User: How does this antibody Fv sit on its target, a bacterial 8-oxo-dGTP diphosphatase?

Target: MKKEINVVGAVLVKENKILCCQRGPGRSLAYLWEFPGGKIEVGETKIDALARELKEELKISVSIEKNEFAFCRFDYDFGVVHLTTFICHLIDGEPELTEHIAIKWLEPKDIGELDWETADLPTVSKIVQEGIR

Starting design: VH: EVQLQESGPSLVKPSQTLSLTCSVTGDSRKGAFLSWIRKFPGNKLEYMGYIFKNGYTGYHPSLKSRISITRDTSKNQHYLQLSSVTTEDTATYYCANFLPYYWGEGTLVTVSA VL: DIVLTQSPATLSVTPGDSVSLSCRASQSVSNHLHWYQQKSHESPRLLIKYADELVSGIPSRFSGSGSGTDFTLSINSVETEDFGMYFCQQSYGQPWTFGGGTKLEIK

The two are predicted to dock like this:
């Protein structure tokens, strides 16, 4: 029976652009693009986990929209990943590269040009289809 | 706008493989996520599975052993193969995009001896 | 699988009536609930996305409400072109699923 992994991710919006982050070396799927986020820890809500991860990874504070933007389940060899993404808006700070090797701010029409990690593709597809606003 | 069109045989014998093609025209960004949905007699809809631009697929658990969804990006086509069909696979088959916002016209496939 | 139960199965009305169609999910789908119309010999048509967002080009007499497990599609002053099947669909949990449909027919 495969491990269950619950993950949250941020669709961080600024001026109709979305923050895209590139995975660094030494991680699985190195150099692919992703939305910033991470695993939900025991006792956390999805929103608490996302706020915590954004402070850890990017040194920022955000407001997080309560409605889940996208949700998808992926069955990998290493486990079953449940990813939930949320629209986020920057309150304080500017993204700092602590764990990612690059960031880009891209409009919805342009994000599909990046090589995304597979778990983020449902969110990317939604953004490309619907835009942010 | 995007347009989706199914093609393939309308009659398939039991135990054979059902093979359908979906051709996608129009806004290529809206064809990055493609899916197959079928409607059974009696108006029951089933989301069969999907394929992303990078080739990753997800399938309905009940179909996982029999279904294959593939794509050819150079032809703007994606394909459904459903093996070992029975009369219970008789349905109208639709190709579709994300959500879906757009559906093909649908094609009735009858599985009969 | 998340089961979507639509009620009633059939709704008979006179043009001009206002109606509500129900969709209930077996577990929360947040606002990831969508409504489709399918007329005879046509493909489904997206009406309402994410519980309450009217799709561009859909008449304003259609509206949606609800969150979590209980959702409603409302049609204010039904027109003759509105008769057909209505399906709800969730995109929250995999596999994505559809309700069994409500047939809206002329009385």
């Amino acid at each position: 029976m495969k491990k269950e992994i619950n993950v949250v991710g941020a669709v961080l919006v600024k001026e109709n652009k979305i923050l895209c982050c590139q995975r660094g070396p030494g991680r699985s799927l190195a150099y692919l693009w992703e939305f910033p986020g991470g695993k939900i820890e025991v006792g956390e809500t999805k929103i608490d986990a996302l706020a915590r991860e954004l402070k850890e990874e990017l040194k920022i504070s955000v407001s997080i929209e309560k409605n889940e933007f996208a949700f998808c389940r992926f069955d990998y060899d290493f486990g079953v990943v449940h990813l939930t993404t949320f629209i986020c808006h920057l309150i304080d700070g500017e993204p700092e590269l602590t764990e990612h090797i690059a960031i880009k701010w891209l409009e919805p029409k342009d994000i599909g040009e990046l090589d995304w990690e597979t778990a983020d593709l449902p969110t990317v597809s939604k953004i490309v289809q619907e835009g942010i606003r | 706008e995007v347009q989706l069109q199914e093609s393939g045989p309308s009659l398939v014998k039991p135990s054979q493989t059902l093979s359908l093609t979906c051709s996608v025209t129009g806004d290529s960004r809206k064809g990055a996520f493609l899916s197959w949905i079928r409607k059974f007699p009696g108006n029951k809809l089933e989301y069969m599975g999907y394929i992303f631009k990078n080739g990753y697929t997800g399938y309905h658990p009940s179909l996982k052993s029999r279904i294959s969804i593939t794509r050819d990006t150079s032809k703007n086509q994606h394909y459904l193969q459903l093996s070992s069909v029975t009369t219970e696979d008789t349905a109208t088959y639709y190709c579709a995009n994300f959500l879906p916002y757009y559906w093909g016209e649908g094609t009735l496939v009858t599985v009969s001896a | 699988d998340i089961v979507l139960t639509q009620s009633p199965a059939t709704l008979s009305v006179t043009p001009g009536d206002s109606v509500s169609l129900s969709c209930r999910a077996s577990q929360s789908v947040s606002n990831h609930l969508h409504w489709y119309q399918q007329k005879s010999h046509e493909s489904p048509r997206l009406l309402i996305k994410y519980a309450d967002e009217l799709v561009s080009g859909i008449p304003s007499r259609f509206s949606g409400s609800g969150s979590g497990t209980d959702f409603t599609l409302s049609i204010n002053s039904v027109e003759t072109e509105d008769f057909g099947m209505y399906f709800c669909q969730q995109s929250y949990g995999q596999p994505w699923t559809f309700g069994g449909g409500t047939k809206l027919e002329i009385k």

Advisor: Every structure and outcome here is computed, and none is confirmed by experiment. Binder residues carry VH or VL and are numbered sequentially along each chain; all others belong to the target.

VH F52 and VH Y56, in CDR-H2, cover a patch made of target F74, T118, L121 and P122. VH F98 and VH Y101, in CDR-H3, lie along the helix bearing K126, Q129 and E130. VL H32 and VL Y92 meet the loop and strand from E68 to F71.

User: Classify the effect of H to N at VL position 32 on affinity: enhancing, neutral, or detrimental?

Advisor: Strongly detrimental, by prediction, so the starting design remains the incumbent, the best so far. This CDR-L1 histidine hydrogen-bonds to the backbone of target E68 and rests against A70. With asparagine, the Fv cannot be placed reliably, perhaps because the site needs a ring's broader surface.

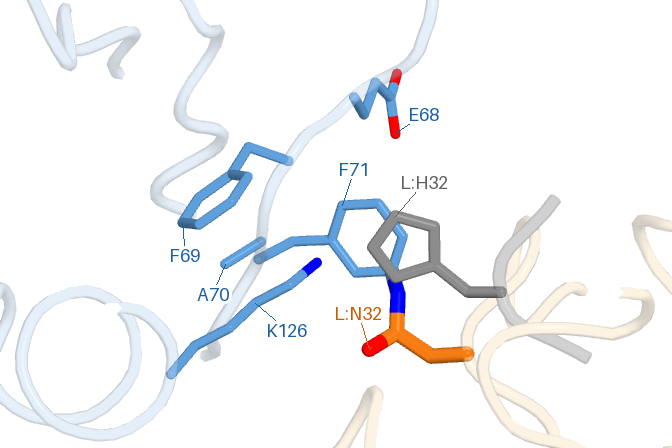
H to N at VL position 32, with the old side chain gray, the new one orange, and target E68 to F71 and K126 blue. These views use one predicted model apiece and draw its polar contacts as dashes; the text counts only contacts that most of the models share.

User: Tell me whether Y to V at VL position 92 affects binding.

Advisor: It seems to: predicted binding improves, making this the incumbent. The CDR-L3 tyrosine hydrogen-bonds to target K46 and E68 and lies against E68 and F71. Valine keeps only the F71 contact, and VH R29 also leaves V128. Losses alone do not explain the gain, though a compact nonpolar group may fit better beside F71.

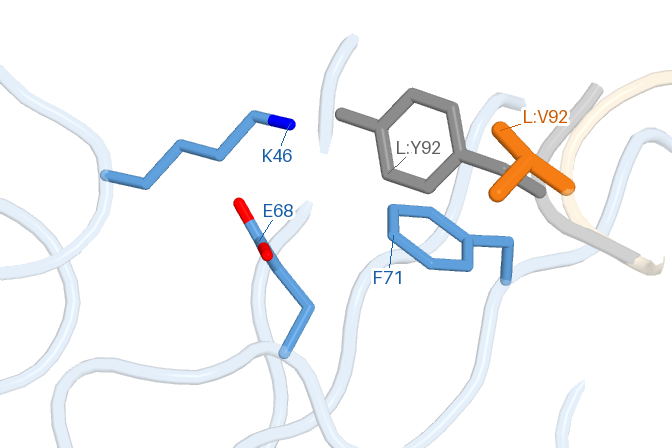
Y to V at VL position 92, with target K46, E68 and F71.

User: Can Y to V at VH position 56, together with H to F at VL position 32, be regarded as beneficial?

Advisor: Yes, the pair is predicted to be beneficial, and both mutations carry forward. VH V56 touches target F74 and T118, as the tyrosine does. VL F32 gives up the backbone hydrogen bond but spreads across E68, F69, A70 and F71, a largely nonpolar stretch that plausibly suits a phenyl ring. Elsewhere, VH F98 gains S125 and VL Y50 loses its hydrogen bond to K126. Neither mutation can take sole credit.

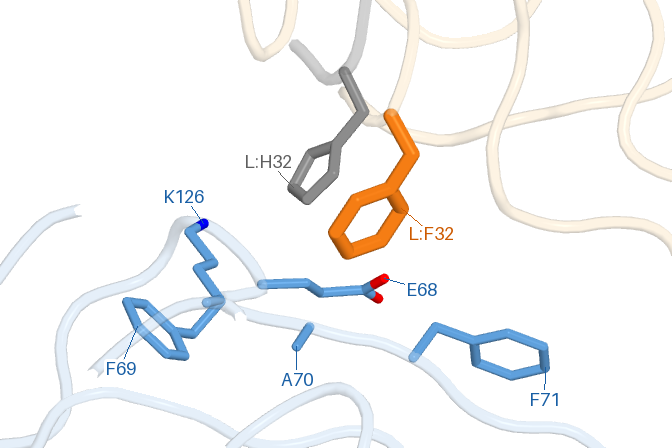
H to F at VL position 32, with target E68 to F71 and K126.

User: Is it true that Y to F at VH position 102 would leave binding unaffected?

Advisor: No, modelled binding drops, and the incumbent stays. This CDR-H3 tyrosine only grazes target Q129. Phenylalanine, lacking the hydroxyl, makes no consistent contact, while VL K49 settles against E130. These small shifts leave the drop unexplained.

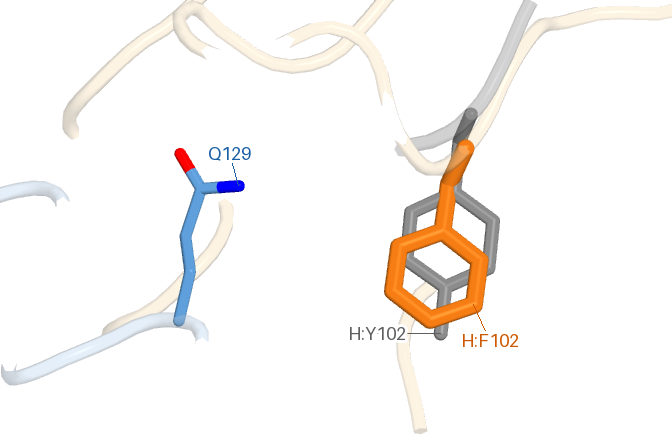
Y to F at VH position 102, with target Q129.

User: Is F to P at VH position 33, combined with Y to H at VL position 50, enhancing, neutral, or detrimental?

Advisor: Severely detrimental in the prediction, so neither is kept. In the incumbent, VH F33 in CDR-H1 brushes target S125, while VL Y50 in CDR-L2 leans on K126 and hydrogen-bonds to E130. The variant has no dependable binding position. Proline may distort its loop, or histidine may fall short of E130, but this step cannot separate the two.

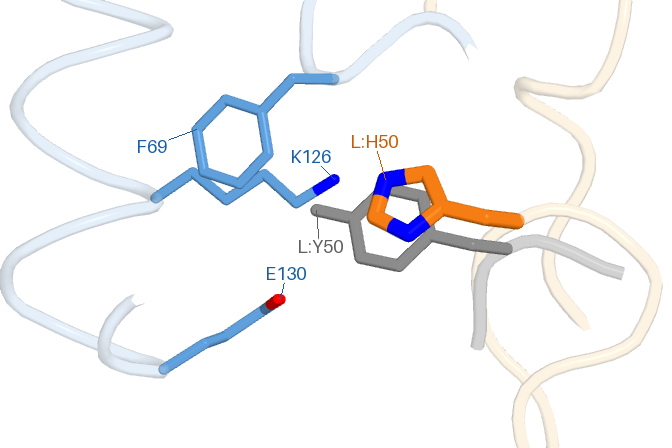
Y to H at VL position 50, with target F69, K126 and E130.

User: Tell me whether K to N at VL position 49 changes how the Fv binds.

Advisor: It seems to: computed binding weakens sharply, and the incumbent holds. This framework lysine forms a salt bridge with target E130, which asparagine replaces with a hydrogen bond. VL Y50 loses its bond to E130, and VH F98 leaves S125 and K126. VH L99 takes over those two contacts and VH F33 reaches L121, apparently without making up for the lost charge pairing.

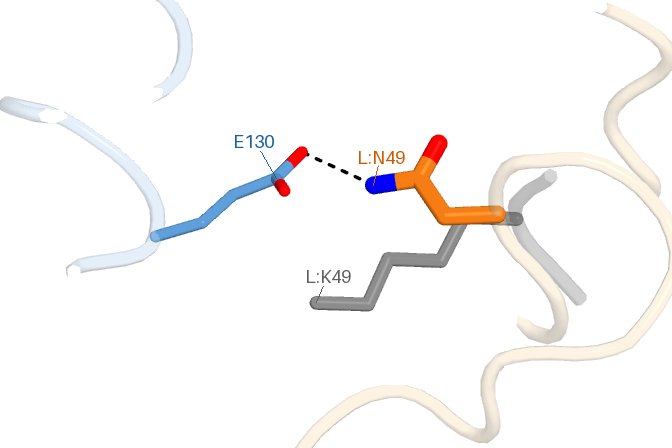
K to N at VL position 49, with target E130.

User: Can K to N at VH position 30, with S to N at VL position 30, be considered beneficial?

Advisor: No, the pair is predicted to be highly detrimental and is dropped. In CDR-H1, VH K30 lies against target Q129, whereas the shorter asparagine just skims V128. In CDR-L1, VL S30 hydrogen-bonds to E68, which asparagine hardly touches. Either loss could be responsible.

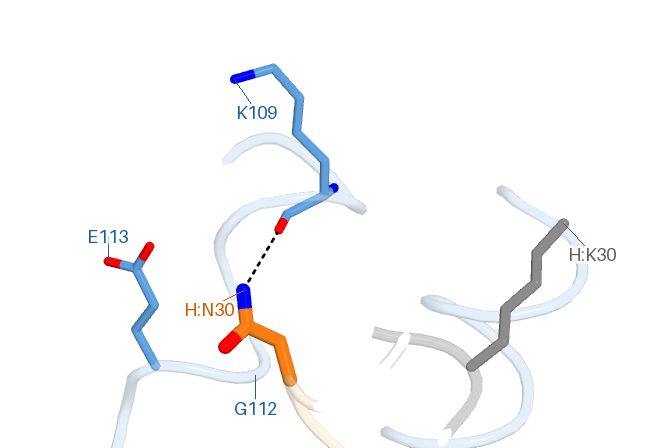
K to N at VH position 30, with the old binder overlaid on the new pose beside target K109, G112 and E113.

User: Is it true that F to L at VL position 32 would make no difference to binding?

Advisor: No, expected binding falls steeply, so phenylalanine stays. Its ring spans target E68 to F71, while leucine yields no trustworthy pose. Since leucine is also nonpolar, hydrophobicity alone seems insufficient, and the flat shape probably matters.

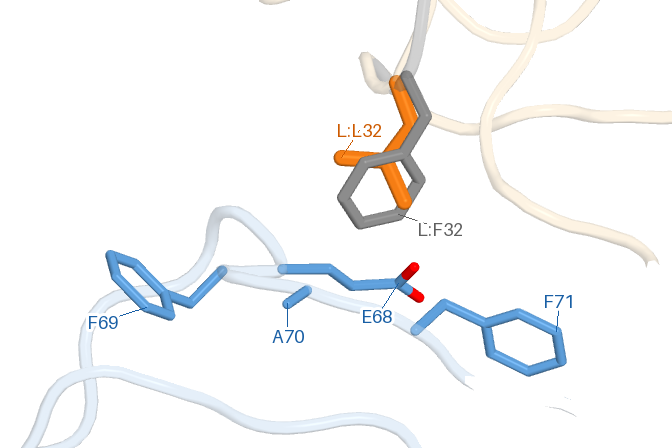
F to L at VL position 32, with target E68, F69, A70 and F71.

User: Classify F to G at VH position 33 plus F to I at VH position 98: enhancing, neutral, or detrimental?

Advisor: Detrimental by a wide predicted margin, leaving the incumbent in place. VH F98 presses on target S125 and K126, and VH F33 lightly touches S125. Without these rings, the Fv's placement is uncertain. Glycine may loosen CDR-H1, and isoleucine may cover the helix poorly, but their shares are unknown.

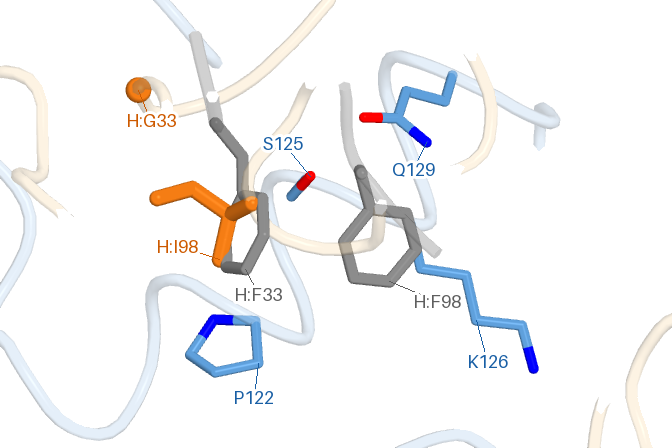
F to G at VH position 33 and F to I at VH position 98, with target P122, S125, K126 and Q129.

User: Does F to W at VH position 52 affect binding?

Advisor: It doesn't appear to: predicted binding is about the same, so the incumbent stays. Tryptophan keeps the contacts with target L121 and P122 and adds S125. VH K30 gains a backbone hydrogen bond with Q129, and VL K49 rests against E130. However, hydrogen bonds from VH N97 to Q129 and from VL Y50 to E130 disappear, so gains and losses may cancel.

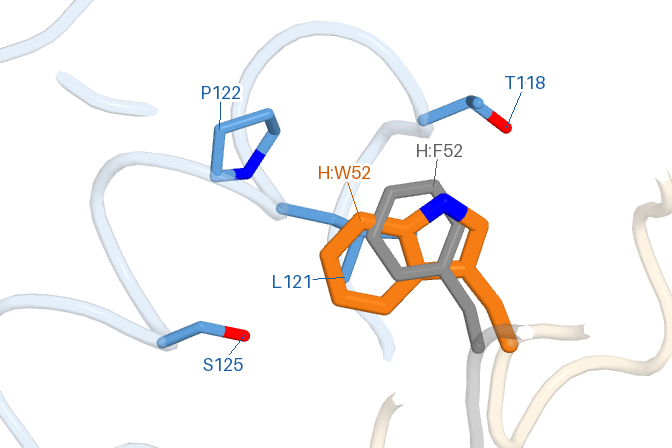
F to W at VH position 52, with target T118, L121, P122 and S125.

User: Can Y to V at VH position 101, alongside F to Y at VL position 32, be regarded as helpful for engaging the target?

Advisor: No, the modelled effect is very harmful, and neither is adopted. VH Y101 lies against target Q129 and E130 and hydrogen-bonds to E130, while VL F32 covers E68 to F71. No reliable complex emerges for the variant. Valine's side chain cannot supply that hydrogen bond, and the added hydroxyl in VL may crowd the strand; either could matter.

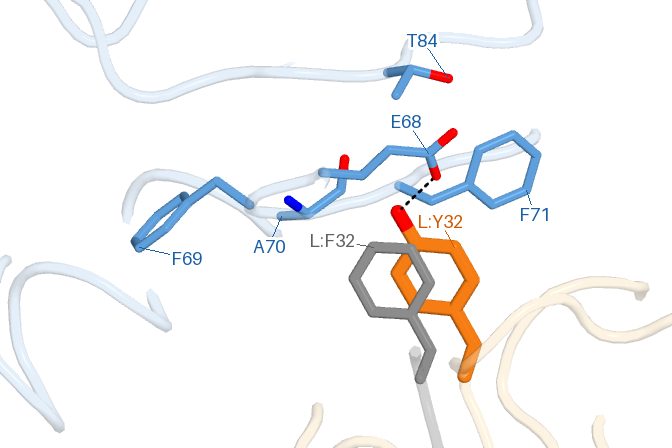
F to Y at VL position 32, with target E68 to F71 and T84.

User: Would F to K at VH position 98 leave binding unaffected?

Advisor: No, predicted binding drops greatly, and the incumbent stands. Phenylalanine sits against target S125 and K126, whereas the lysine variant has no well-defined pose. Lysine removes the ring and would bring positive charge near K126, so lost packing and repulsion are both plausible causes.

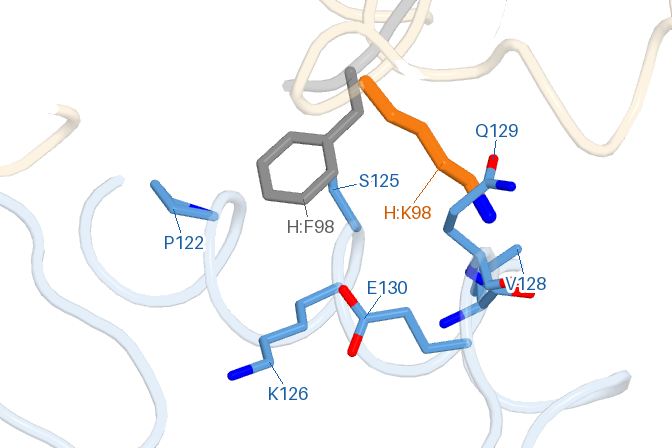
F to K at VH position 98, with the variant overlaid on the earlier design's pose near target S125, K126 and Q129.

User: How would you classify A to L at VH position 32: enhancing, neutral, or detrimental?

Advisor: Enhancing, by prediction, and it joins the incumbent. This CDR-H1 alanine makes no lasting contact, but leucine reaches target G112 and V128, probably burying nonpolar surface that a methyl group leaves open. VL N31 also gains a hydrogen bond to the E68 backbone and VL K49 nestles against E130, although VL Y50 loses its bond to E130.

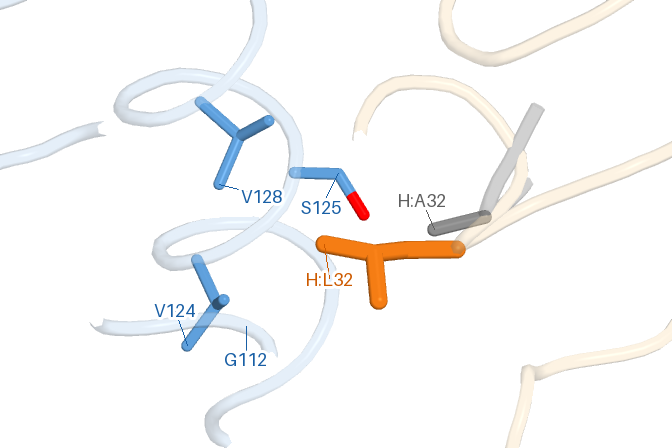
A to L at VH position 32, with target G112, V124, S125 and V128.

User: Tell me whether N to Y at VL position 31 influences binding.

Advisor: It seems to: computed binding weakens greatly, so asparagine stays. Its hydrogen bond from CDR-L1 to the backbone of target E68 is lost, and tyrosine, perhaps too bulky here, finds no stable contact. VH F52 loses T118, VH F98 trades P122 for Q129, and VL K49 no longer rests against E130, though VL Y50 regains its hydrogen bond there.

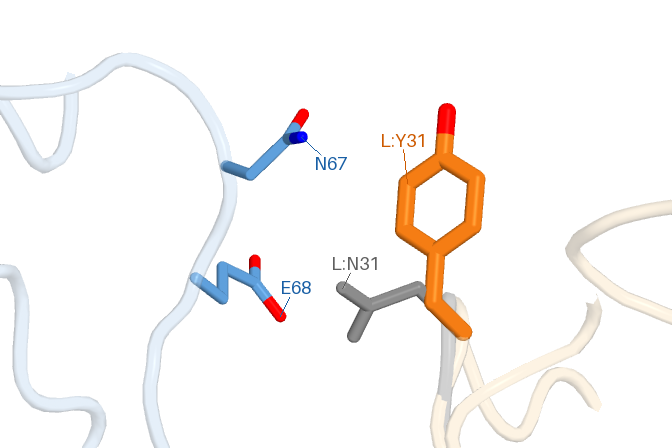
N to Y at VL position 31, with target N67 and E68.

User: Which design is best overall?

Advisor: The incumbent is, with predicted binding far better than the starting design's. It carries A to L at VH position 32, Y to V at VH position 56, H to F at VL position 32 and Y to V at VL position 92. Its interface is modelled with confidence.

Final design: VH: EVQLQESGPSLVKPSQTLSLTCSVTGDSRKGLFLSWIRKFPGNKLEYMGYIFKNGVTGYHPSLKSRISITRDTSKNQHYLQLSSVTTEDTATYYCANFLPYYWGEGTLVTVSA VL: DIVLTQSPATLSVTPGDSVSLSCRASQSVSNFLHWYQQKSHESPRLLIKYADELVSGIPSRFSGSGSGTDFTLSINSVETEDFGMYFCQQSVGQPWTFGGGTKLEIK

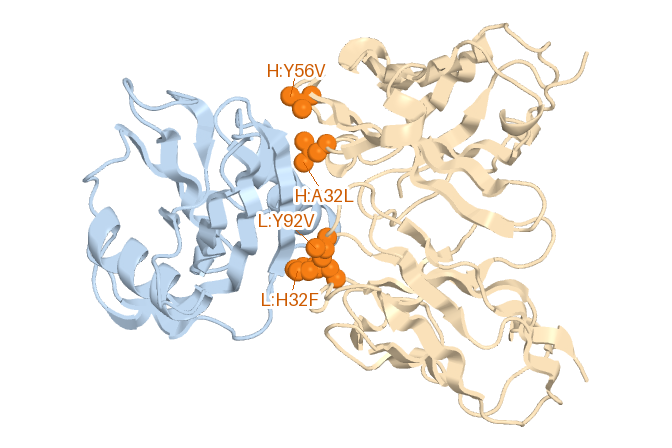
The whole final complex, with the target pale blue, the binder pale orange, and side chains that differ from the start as orange spheres.

User: What does this target want from a binder?

Advisor: The predictions favor well-fitted nonpolar side chains in two regions. Along target E68 to F71, that means phenylalanine at VL 32 and compact valine at VL 92. On the helical face, it means leucine at VH 32, phenylalanine at VH 98, and phenylalanine or tryptophan at VH 52. Valine at VH 56 and tyrosine at VH 101 also fit, though their evidence comes from paired mutations.

Around these, the predictions favor lysine at VL 49 opposite target E130 and small hydrogen-bonding residues at VL 30 and 31 facing E68, with clearer evidence for 31. They argue against removing the ring at VL 32, putting positive charge at VH 98, adding bulk at VL 31 or dropping the hydroxyl at VH 102.